Substitutions in an antibody Fv against Chromobacterium violaceum NusB

The site on NusB, a transcription antitermination protein, posed a problem of mixed chemistry. Acidic and basic side chains lay among aromatic and aliphatic ones, across helices and a short loop, so a binder had to cover nonpolar surface without stranding the charges beside it. Every structure and binding outcome here came from computation, and none was measured.

Target: MKTARRRAREFAVQGIYEWELNPDRPASLIEKHLRENEYFAKADEALFRSILYGVLKDVELLSAQVGRYYERAEDEVSPVERAVLLMAALELTQSPETPYPVIINEAIEITKTFGGTDGHKFVNGVLDKLAAEVRGDEVLAQKQRRKQD

Starting Fv: VH: EVQLQESGPSLVKPSQTLSLTCSVTGDSITSHSRSWIRKFPGNKLEYMGYISRSGSTKYHPSLKSRISITRDTSKNQYYLQLNSVTTEDTATYYCASRRIGVWGAGTTVTVSS VL: DIVLTQSPATLSVTPGDSVSLSCRASQSILMELHWYQQKSHESPRLLIKYAFFRMSGIPSRFSGSGSGTDFTLSINSVETEDFGMYFCQQGDEKPYTFGGGTKLEIK

The two are predicted to dock like this:
Amino acid sequence: MKTARRRAREFAVQGIYEWELNPDRPASLIEKHLRENEYFAKADEALFRSILYGVLKDVELLSAQVGRYYERAEDEVSPVERAVLLMAALELTQSPETPYPVIINEAIEITKTFGGTDGHKFVNGVLDKLAAEVRGDEVLAQKQRRKQD
Amino acid sequence: EVQLQESGPSLVKPSQTLSLTCSVTGDSITSHSRSWIRKFPGNKLEYMGYISRSGSTKYHPSLKSRISITRDTSKNQYYLQLNSVTTEDTATYYCASRRIGVWGAGTTVTVSS
Amino acid sequence: DIVLTQSPATLSVTPGDSVSLSCRASQSILMELHWYQQKSHESPRLLIKYAFFRMSGIPSRFSGSGSGTDFTLSINSVETEDFGMYFCQQGDEKPYTFGGGTKLEIK
């Protein structure tokens, strides 16, 4: 059974994807469309709005952040992969209360749900590097805890 | 840095066509939707319309019969034409890229005999 | 057309005061409400996008709140550079519209 937060992230990724296809659409119209899905009421609405509107406000900044770590040409990044990367970059930089392993795992699982066969490996590789940059202390603490086990 | 600058006449006679140019620097004109907005005496703002990234246009319904927004990608410019002006069209005209919140300085146009 | 009603029309305050500016929409616009500042002889400056997301370079004393029909711009400890006109703008339904504005002036 999907959690309310997983559903929120899935809807947010769908919304970012819709925006990628038609960037002139109002963000509110994207939300109205997603609310037509019968499962939207089961999603964490505050998280959905935080991700969707936060990403759409800062797409250029977030794109630059993830783009530093692409090992592909930018035109070889699928819209699904880009939408997931933008969401995760937002959460990594603006939601310190959410642990980075949770953010990365959510991104990987959503990429598996919506993306192609190997998209999640690409997404994981980019986000590992971004987390080391923007969550460095948390990443170091996590590595030290694992070594002591 | 993205910058927008309006240019055109400051005085236009009634029944003539108002023509304004917006010059864009710092990005390609097709990177964002580009808008025209005007501020009337008394500080009322009106969103006149825009030209989208793909080149399609949307206009305020009250202006639809008189307005045209076009662009020239080779000059990195976009344009406003407003036909059959009256004294009610006296305003400060702004070009803007609404998504990124960048506006030109504005150009004041008076419609008077 | 969606009507945006801003209140009050004028706020007279002393620097250091905290203020709230109201914008009410005639129908729900969800989060598609944006706040602009316009000082005399300057172009409008976007302060807040999507009701509460502060733009880069905007001082933290500015904050936005609300959704649906009722929106607030708050200025904590007004500075002398903050005096001017404030407009809300909706991007939900065409034609896009602006509020009538609130003038923030020195008491």
């Amino acid at each position: 059974m999907k959690t309310a937060r997983r559903r929120a992230r899935e809807f947010a990724v769908q919304g970012i994807y819709e925006w990628e296809l038609n960037p002139d659409r109002p963000a509110s119209l994207i939300e109205k469309h997603l609310r037509e899905n019968e499962y939207f009421a089961k999603a964490d609405e505050a998280l959905f709005r935080s991700i969707l509107y936060g990403v759409l406000k800062d797409v250029e900044l977030l794109s630059a952040q993830v783009g530093r770590y692409y090992e592909r040409a930018e035109d070889e990044v699928s819209p699904v992969e880009r939408a997931v990367l933008l969401m995760a970059a937002l959460e990594l930089t603006q939601s310190p209360e959410t642990p980075y392993p949770v953010i990365i795992n959510e991104a990987i699982e959503i990429t598996k749900t919506f993306g192609g066969t190997d998209g999640h490996k690409f997404v994981n590789g980019v986000l590992d590097k971004l987390a080391a940059e923007v969550r460095g202390d948390e990443v170091l603490a996590q590595k030290q805890r694992r070594k002591q086990d | 840095e993205v910058q927008l600058q309006e240019s055109g006449p400051s005085l236009v006679k009634p029944s003539q066509t108002l023509s304004l140019t917006c010059s864009v620097t710092g990005d390609s004109i097709t990177s964002h939707s580009r808008s025209w907005i005007r501020k009337f005496p008394g500080n009322k703002l009106e969103y006149m319309g825009y030209i989208s990234r793909s080149g399609s246009t949307k206009y305020h319904p009250s202006l639809k019969s008189r307005i045209s927004i076009t662009r020239d990608t080779s000059k990195n410019q976009y344009y406003l034409q407003l036909n059959s002006v009256t004294t009610e069209d006296t305003a400060t005209y702004y070009c803007a890229s609404r998504r990124i919140g960048v506006w030109g300085a504005g150009t004041t146009v008076t419609v008077s005999s | 057309d969606i009507v945006l009603t801003q209140s009050p029309a004028t706020l007279s305050v002393t620097p250091g005061d905290s203020v709230s500016l109201s914008c009410r929409a005639s129908q729900s616009i969800l989060m598609e409400l944006h706040w602009y500042q316009q000082k005399s002889h300057e172009s409008p400056r976007l302060l807040i996008k999507y009701a509460f997301f502060r733009m880069s370079g905007i001082p933290s004393r500015f904050s936005g709140s609300g959704s649906g029909t009722d929106f607030t711009l708050s200025i904590n400890s007004v500075e002398t550079e903050d005096f001017g006109m404030y407009f809300c703008q909706q991007g939900d339904e065409k034609p896009y519209t602006f509020g009538g504005g609130t003038k923030l002036e020195i008491k």

H: and L: mark the binder's heavy and light chains, while target residues carry no prefix. Numbering is sequential along each chain and follows no antibody scheme. Each variant was made from, and compared with, the best design so far, which I call the template.

H:H32K replaced a CDR-H1 histidine that only grazed Glu60. Predicted binding fell sharply. The variant could not be placed reliably on the target, so there were no new contacts to read. A lysine near a glutamate suggests a salt bridge, but proximity alone evidently did not secure a useful one.

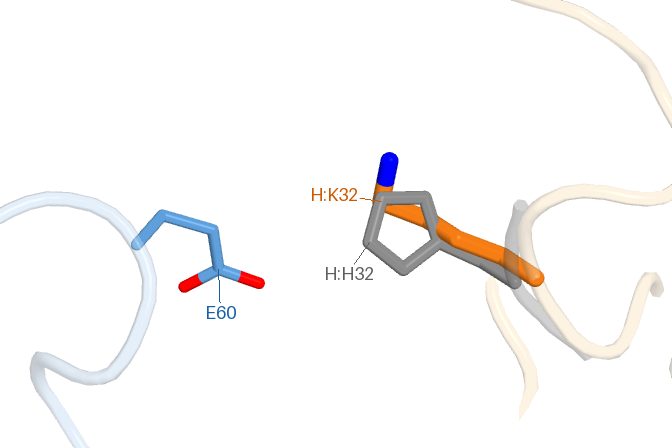
H:H32K overlaid on the template's pose near Glu60, with the old side chain gray, the new one orange and target residues blue. Dashes in these pictures mark polar contacts in a single prediction; only those that persist from model to model count as bonds in the text.

L:E32D shortened a CDR-L1 glutamate that lay against Pro26 and Ser28 and hydrogen-bonded to the Ser28 side chain and the backbone of Ala27 and Ser28. Set against the template, this was predicted to be a much weaker binder. No trustworthy pose emerged. Aspartate keeps the charge but is one methylene shorter, so reach was probably the issue.

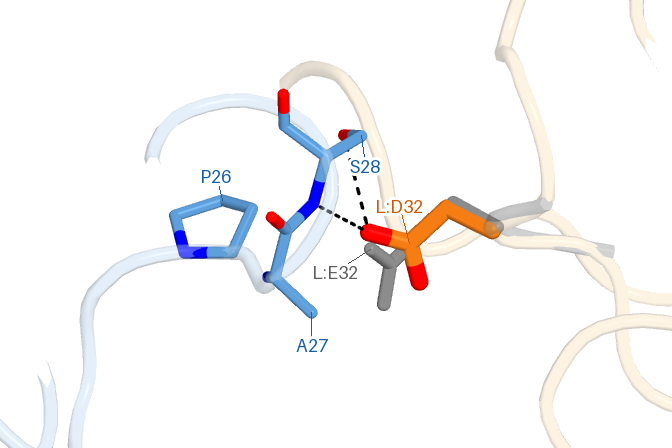
L:E32D beside Pro26, Ala27 and Ser28.

L:G91Y put a tyrosine in place of a CDR-L3 glycine that brushed Pro26. Modelled engagement of the target waned severely, and the binding geometry became uncertain. The ring may have crowded neighboring loops, or the backbone may have needed glycine's flexibility.

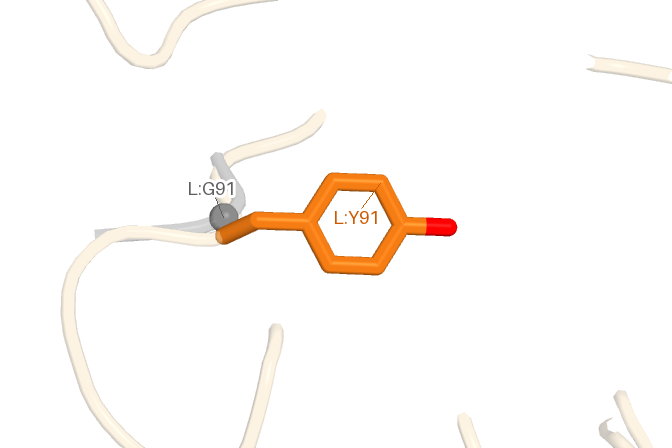
L:G91Y, with no target residue close enough to draw.

L:F52S changed a CDR-L2 phenylalanine that had no stable contact with the target. In the model, this left the Fv better at binding, and the variant became the template. The serine made no stable contact either, so any effect was presumably indirect, perhaps on the neighboring L:Tyr50 and L:Phe53.

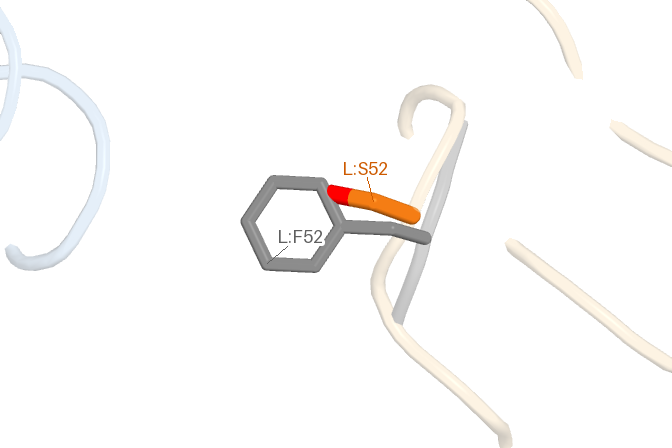
L:F52S, with no target residue within drawing range.

L:L30R replaced a CDR-L1 leucine that rested on Ser28, Glu31 and Lys32. The predicted effect on binding was strongly unfavorable. The model found no dependable pose. Arginine could in principle pair with Glu31, but it would also bring a long, positive side chain toward Lys32, which may have cost more.

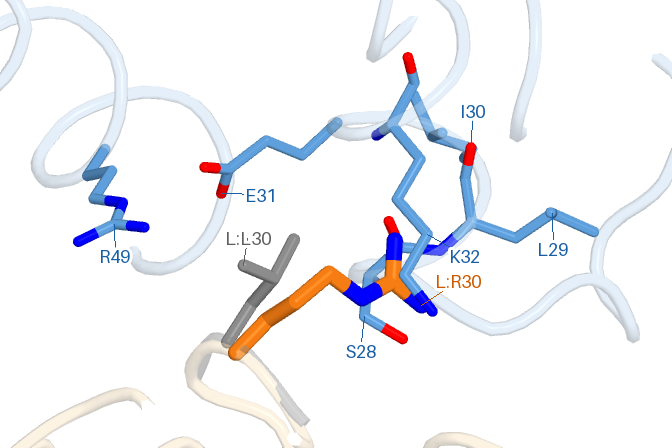
L:L30R overlaid on the template's pose, near Ser28, Glu31, Lys32 and Arg49.

L:L30F exchanged the same leucine, on the same patch, for an aromatic ring. The computed outcome was a decline in binding. Phenylalanine still touched Ser28, Glu31 and Lys32, so the contacts did not explain the loss. A larger, flatter side chain may simply have fitted less well.

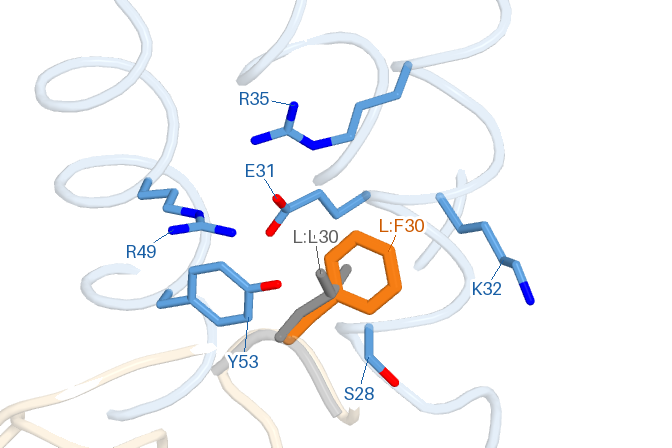
L:L30F among Ser28, Glu31, Lys32, Arg35, Arg49 and Tyr53.

L:E32D was next combined with L:D92S. The glutamate had held the Ala27 and Ser28 backbone, while the CDR-L3 aspartate had hydrogen-bonded to Ser28 and formed a salt bridge with Lys32. The prediction for the pair was that binding went far down. L:Asp32 kept its bonds to Ser28 but missed Ala27 and Pro26, and L:Ser92 kept the Ser28 bond without the salt bridge. This supported the reach argument, although the serine's share of the loss could not be separated.

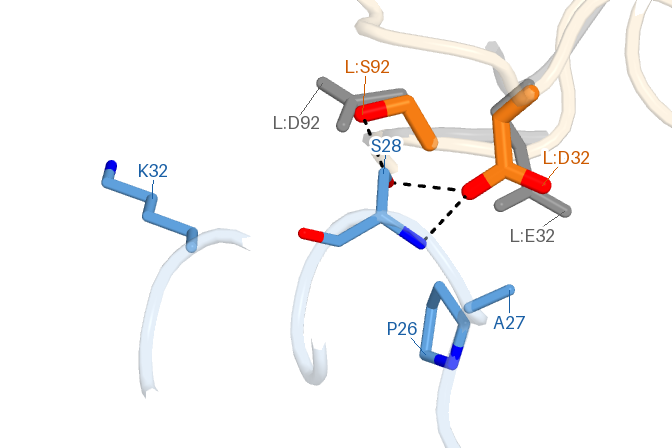
L:E32D and L:D92S around Pro26, Ala27, Ser28 and Lys32.

H:R98L replaced a CDR-H3 arginine that made no lasting target contact. The variant was predicted to be a stronger binder than the template and took its place, keeping L:F52S. Leucine stayed off the target too. It may have steadied the loop that presents H:Arg99, but the contacts offered no direct explanation.

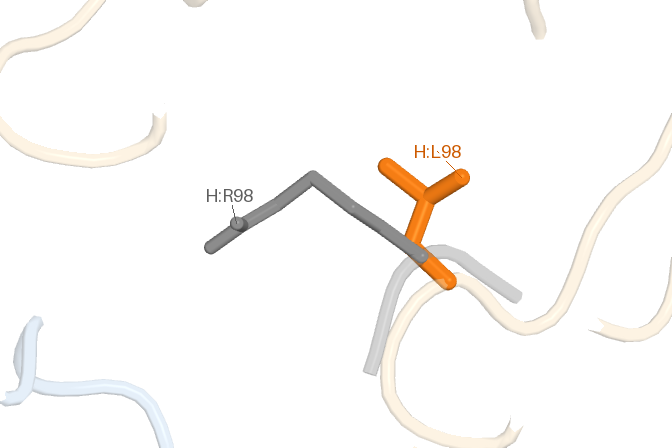
H:R98L, with no target residue near enough to show.

L:E93S removed the charge of a CDR-L3 glutamate that did not steadily touch the target. Predicted engagement was essentially unchanged, and the template was kept. Serine formed no steady contact either, which suggested that this position mattered little despite lying next to L:Asp92.

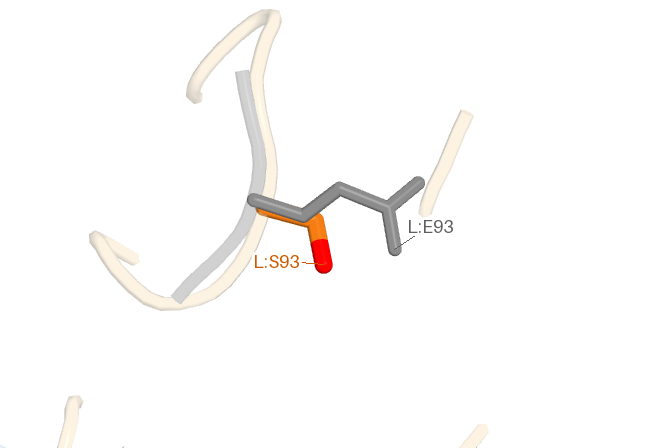
L:E93S, with no target residue close enough to appear.

H:H32K was paired with H:I100L in CDR-H3, and both original residues had only skimmed Glu60. In the model, the pair left the Fv worse at binding. Leucine still skimmed Glu60, while lysine had no persistent target contact and thus no salt bridge. Both variants carrying this lysine lost ground, but the leucine's own effect remained unknown.

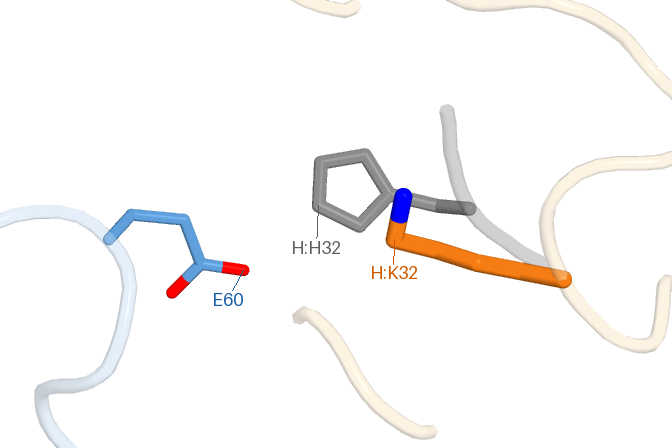
H:H32K, from the double variant, near Glu60.

L:Y50W enlarged a CDR-L2 tyrosine that sat against Ala27, Tyr53, Leu56 and Lys57. Its computed effect on binding was highly unfavorable. Tryptophan touched the same residues, but L:Glu32 lost its hydrogen bond to the Ser28 side chain and L:Lys49 lost contact with Lys57. The bigger ring probably pushed the surrounding interface out of register.

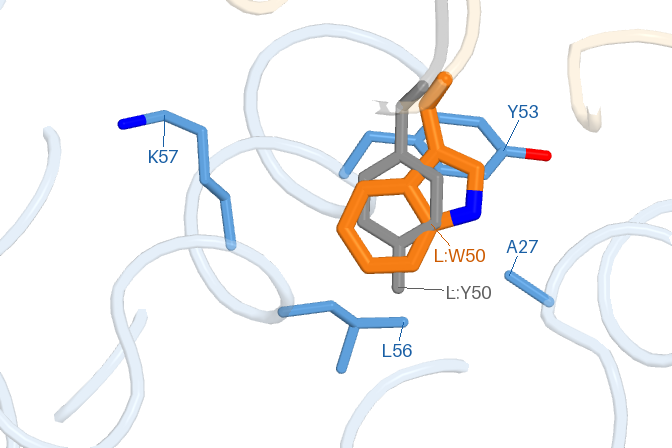
L:Y50W against Ala27, Tyr53, Leu56 and Lys57.

L:L30I swapped the leucine on Ser28, Glu31 and Lys32 for its isomer. The predicted outcome was no real change, so the template stood. Isoleucine kept Ser28 and Glu31 but no longer reached Lys32. Taken with arginine and phenylalanine, this suggested that a medium aliphatic side chain mattered more than that particular contact.

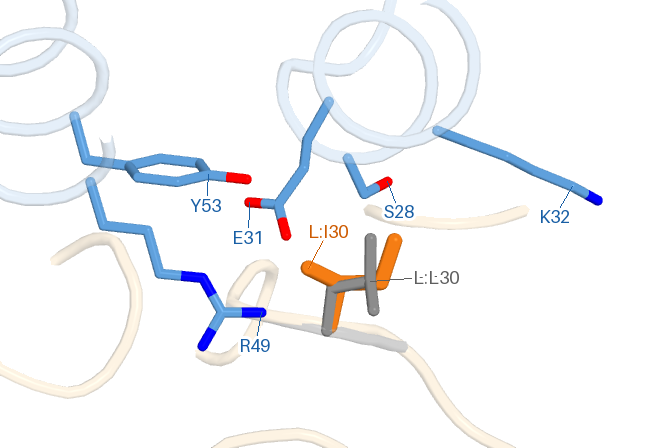
L:L30I near Ser28, Glu31, Lys32, Arg49 and Tyr53.

H:K58Y and L:K94D came together. The CDR-H2 lysine had no regular target contact, and the CDR-L3 lysine lay just within reach of Asp24. Predicted binding went up, and both substitutions joined the template. Neither new residue held a contact with the target, so the reason was unclear. The lower positive charge may have helped, but neither substitution could be credited alone.

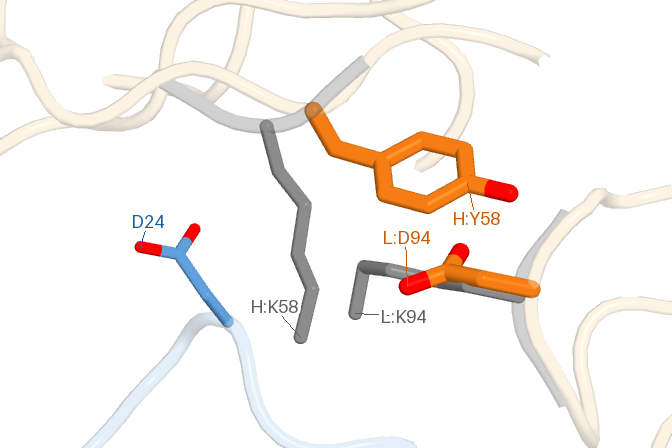
L:K94D and H:K58Y, with Asp24 drawn.

H:R99Y was combined with L:D92P. The CDR-H3 arginine had leaned on Trp19, hydrogen-bonded to the Leu56 backbone and formed a salt bridge with Glu60, while the aspartate had bonded to Ser28 and Lys32. Against the template, this was modelled as a far weaker binder. Tyrosine made no sustained contact, proline only rested on Pro26, and L:Leu30 slipped off Glu31. A new hydrogen bond from H:His32 to Glu60 did not compensate. Losing both charged anchors was the likely cause, in unknown proportions.

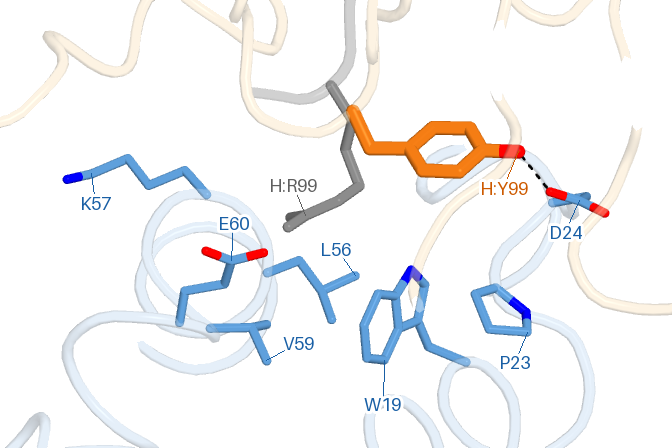
H:R99Y and L:D92P, with Trp19, Pro23, Asp24, Leu56, Lys57 and Glu60 among the residues drawn.

L:E32Y replaced the glutamate that still bonded to Ser28 and the Ala27 and Ser28 backbone. Computed engagement dropped steeply, and no credible pose was obtained. Backbone amides near the start of a helix suit a carboxylate, and a bulky neutral phenol was probably no better placed to meet them than the short aspartate.

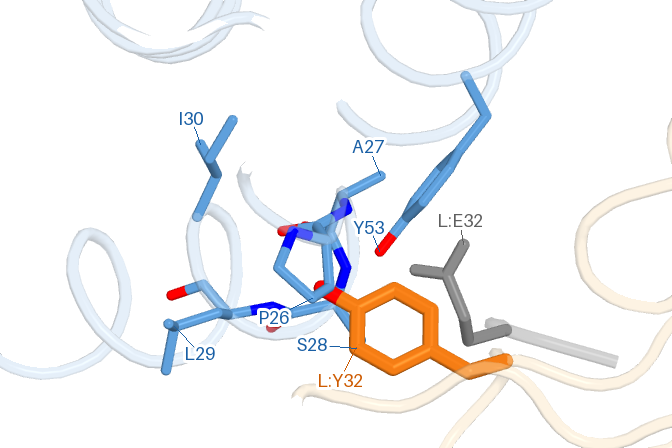
L:E32Y overlaid on the template's pose, near Pro26, Ala27, Ser28 and Tyr53.

The best design overall carried L:F52S, H:R98L, H:K58Y and L:K94D. It was predicted to bind far better than the starting Fv, with a confidently modelled interface.

Final Fv: VH: EVQLQESGPSLVKPSQTLSLTCSVTGDSITSHSRSWIRKFPGNKLEYMGYISRSGSTYYHPSLKSRISITRDTSKNQYYLQLNSVTTEDTATYYCASLRIGVWGAGTTVTVSS VL: DIVLTQSPATLSVTPGDSVSLSCRASQSILMELHWYQQKSHESPRLLIKYASFRMSGIPSRFSGSGSGTDFTLSINSVETEDFGMYFCQQGDEDPYTFGGGTKLEIK

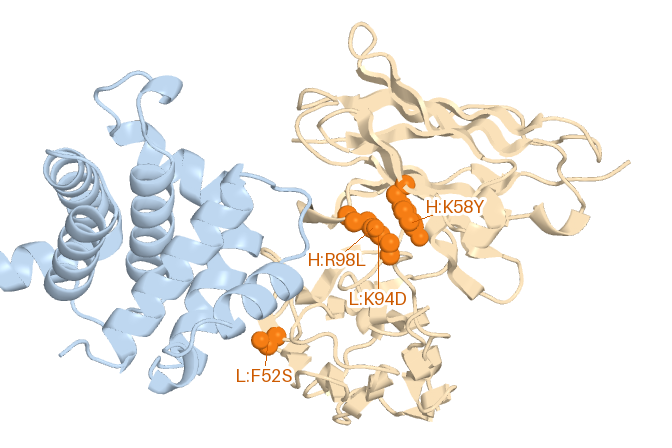
The final complex, with the target pale blue, the binder pale orange and side chains that differ from the start as orange spheres.

For this target, the predictions favored keeping the polar anchors: a full-length glutamate at L:32 for Ala27 and Ser28, an aspartate at L:92 for Ser28 and Lys32, and an arginine at H:99 for Trp19, Leu56 and Glu60. The latter two were changed only in double variants, so that evidence was less direct. Packing favored leucine or isoleucine at L:30 and tyrosine over tryptophan at L:50. L:Met31, L:Lys49, L:Phe53, L:Arg54 and L:Met55 covered the helix from Arg49 to Lys57, and H:Ser33 and H:Arg53 met Asp24 and Pro23, though none of these was varied.

The predictions argued against extra bulk at L:30, L:32, L:50 and L:91, a shorter acid at L:32, and lysine at H:32. All the predicted gains came from replacing a phenylalanine or basic residues that had little or no target contact, while the established contacts were left largely intact.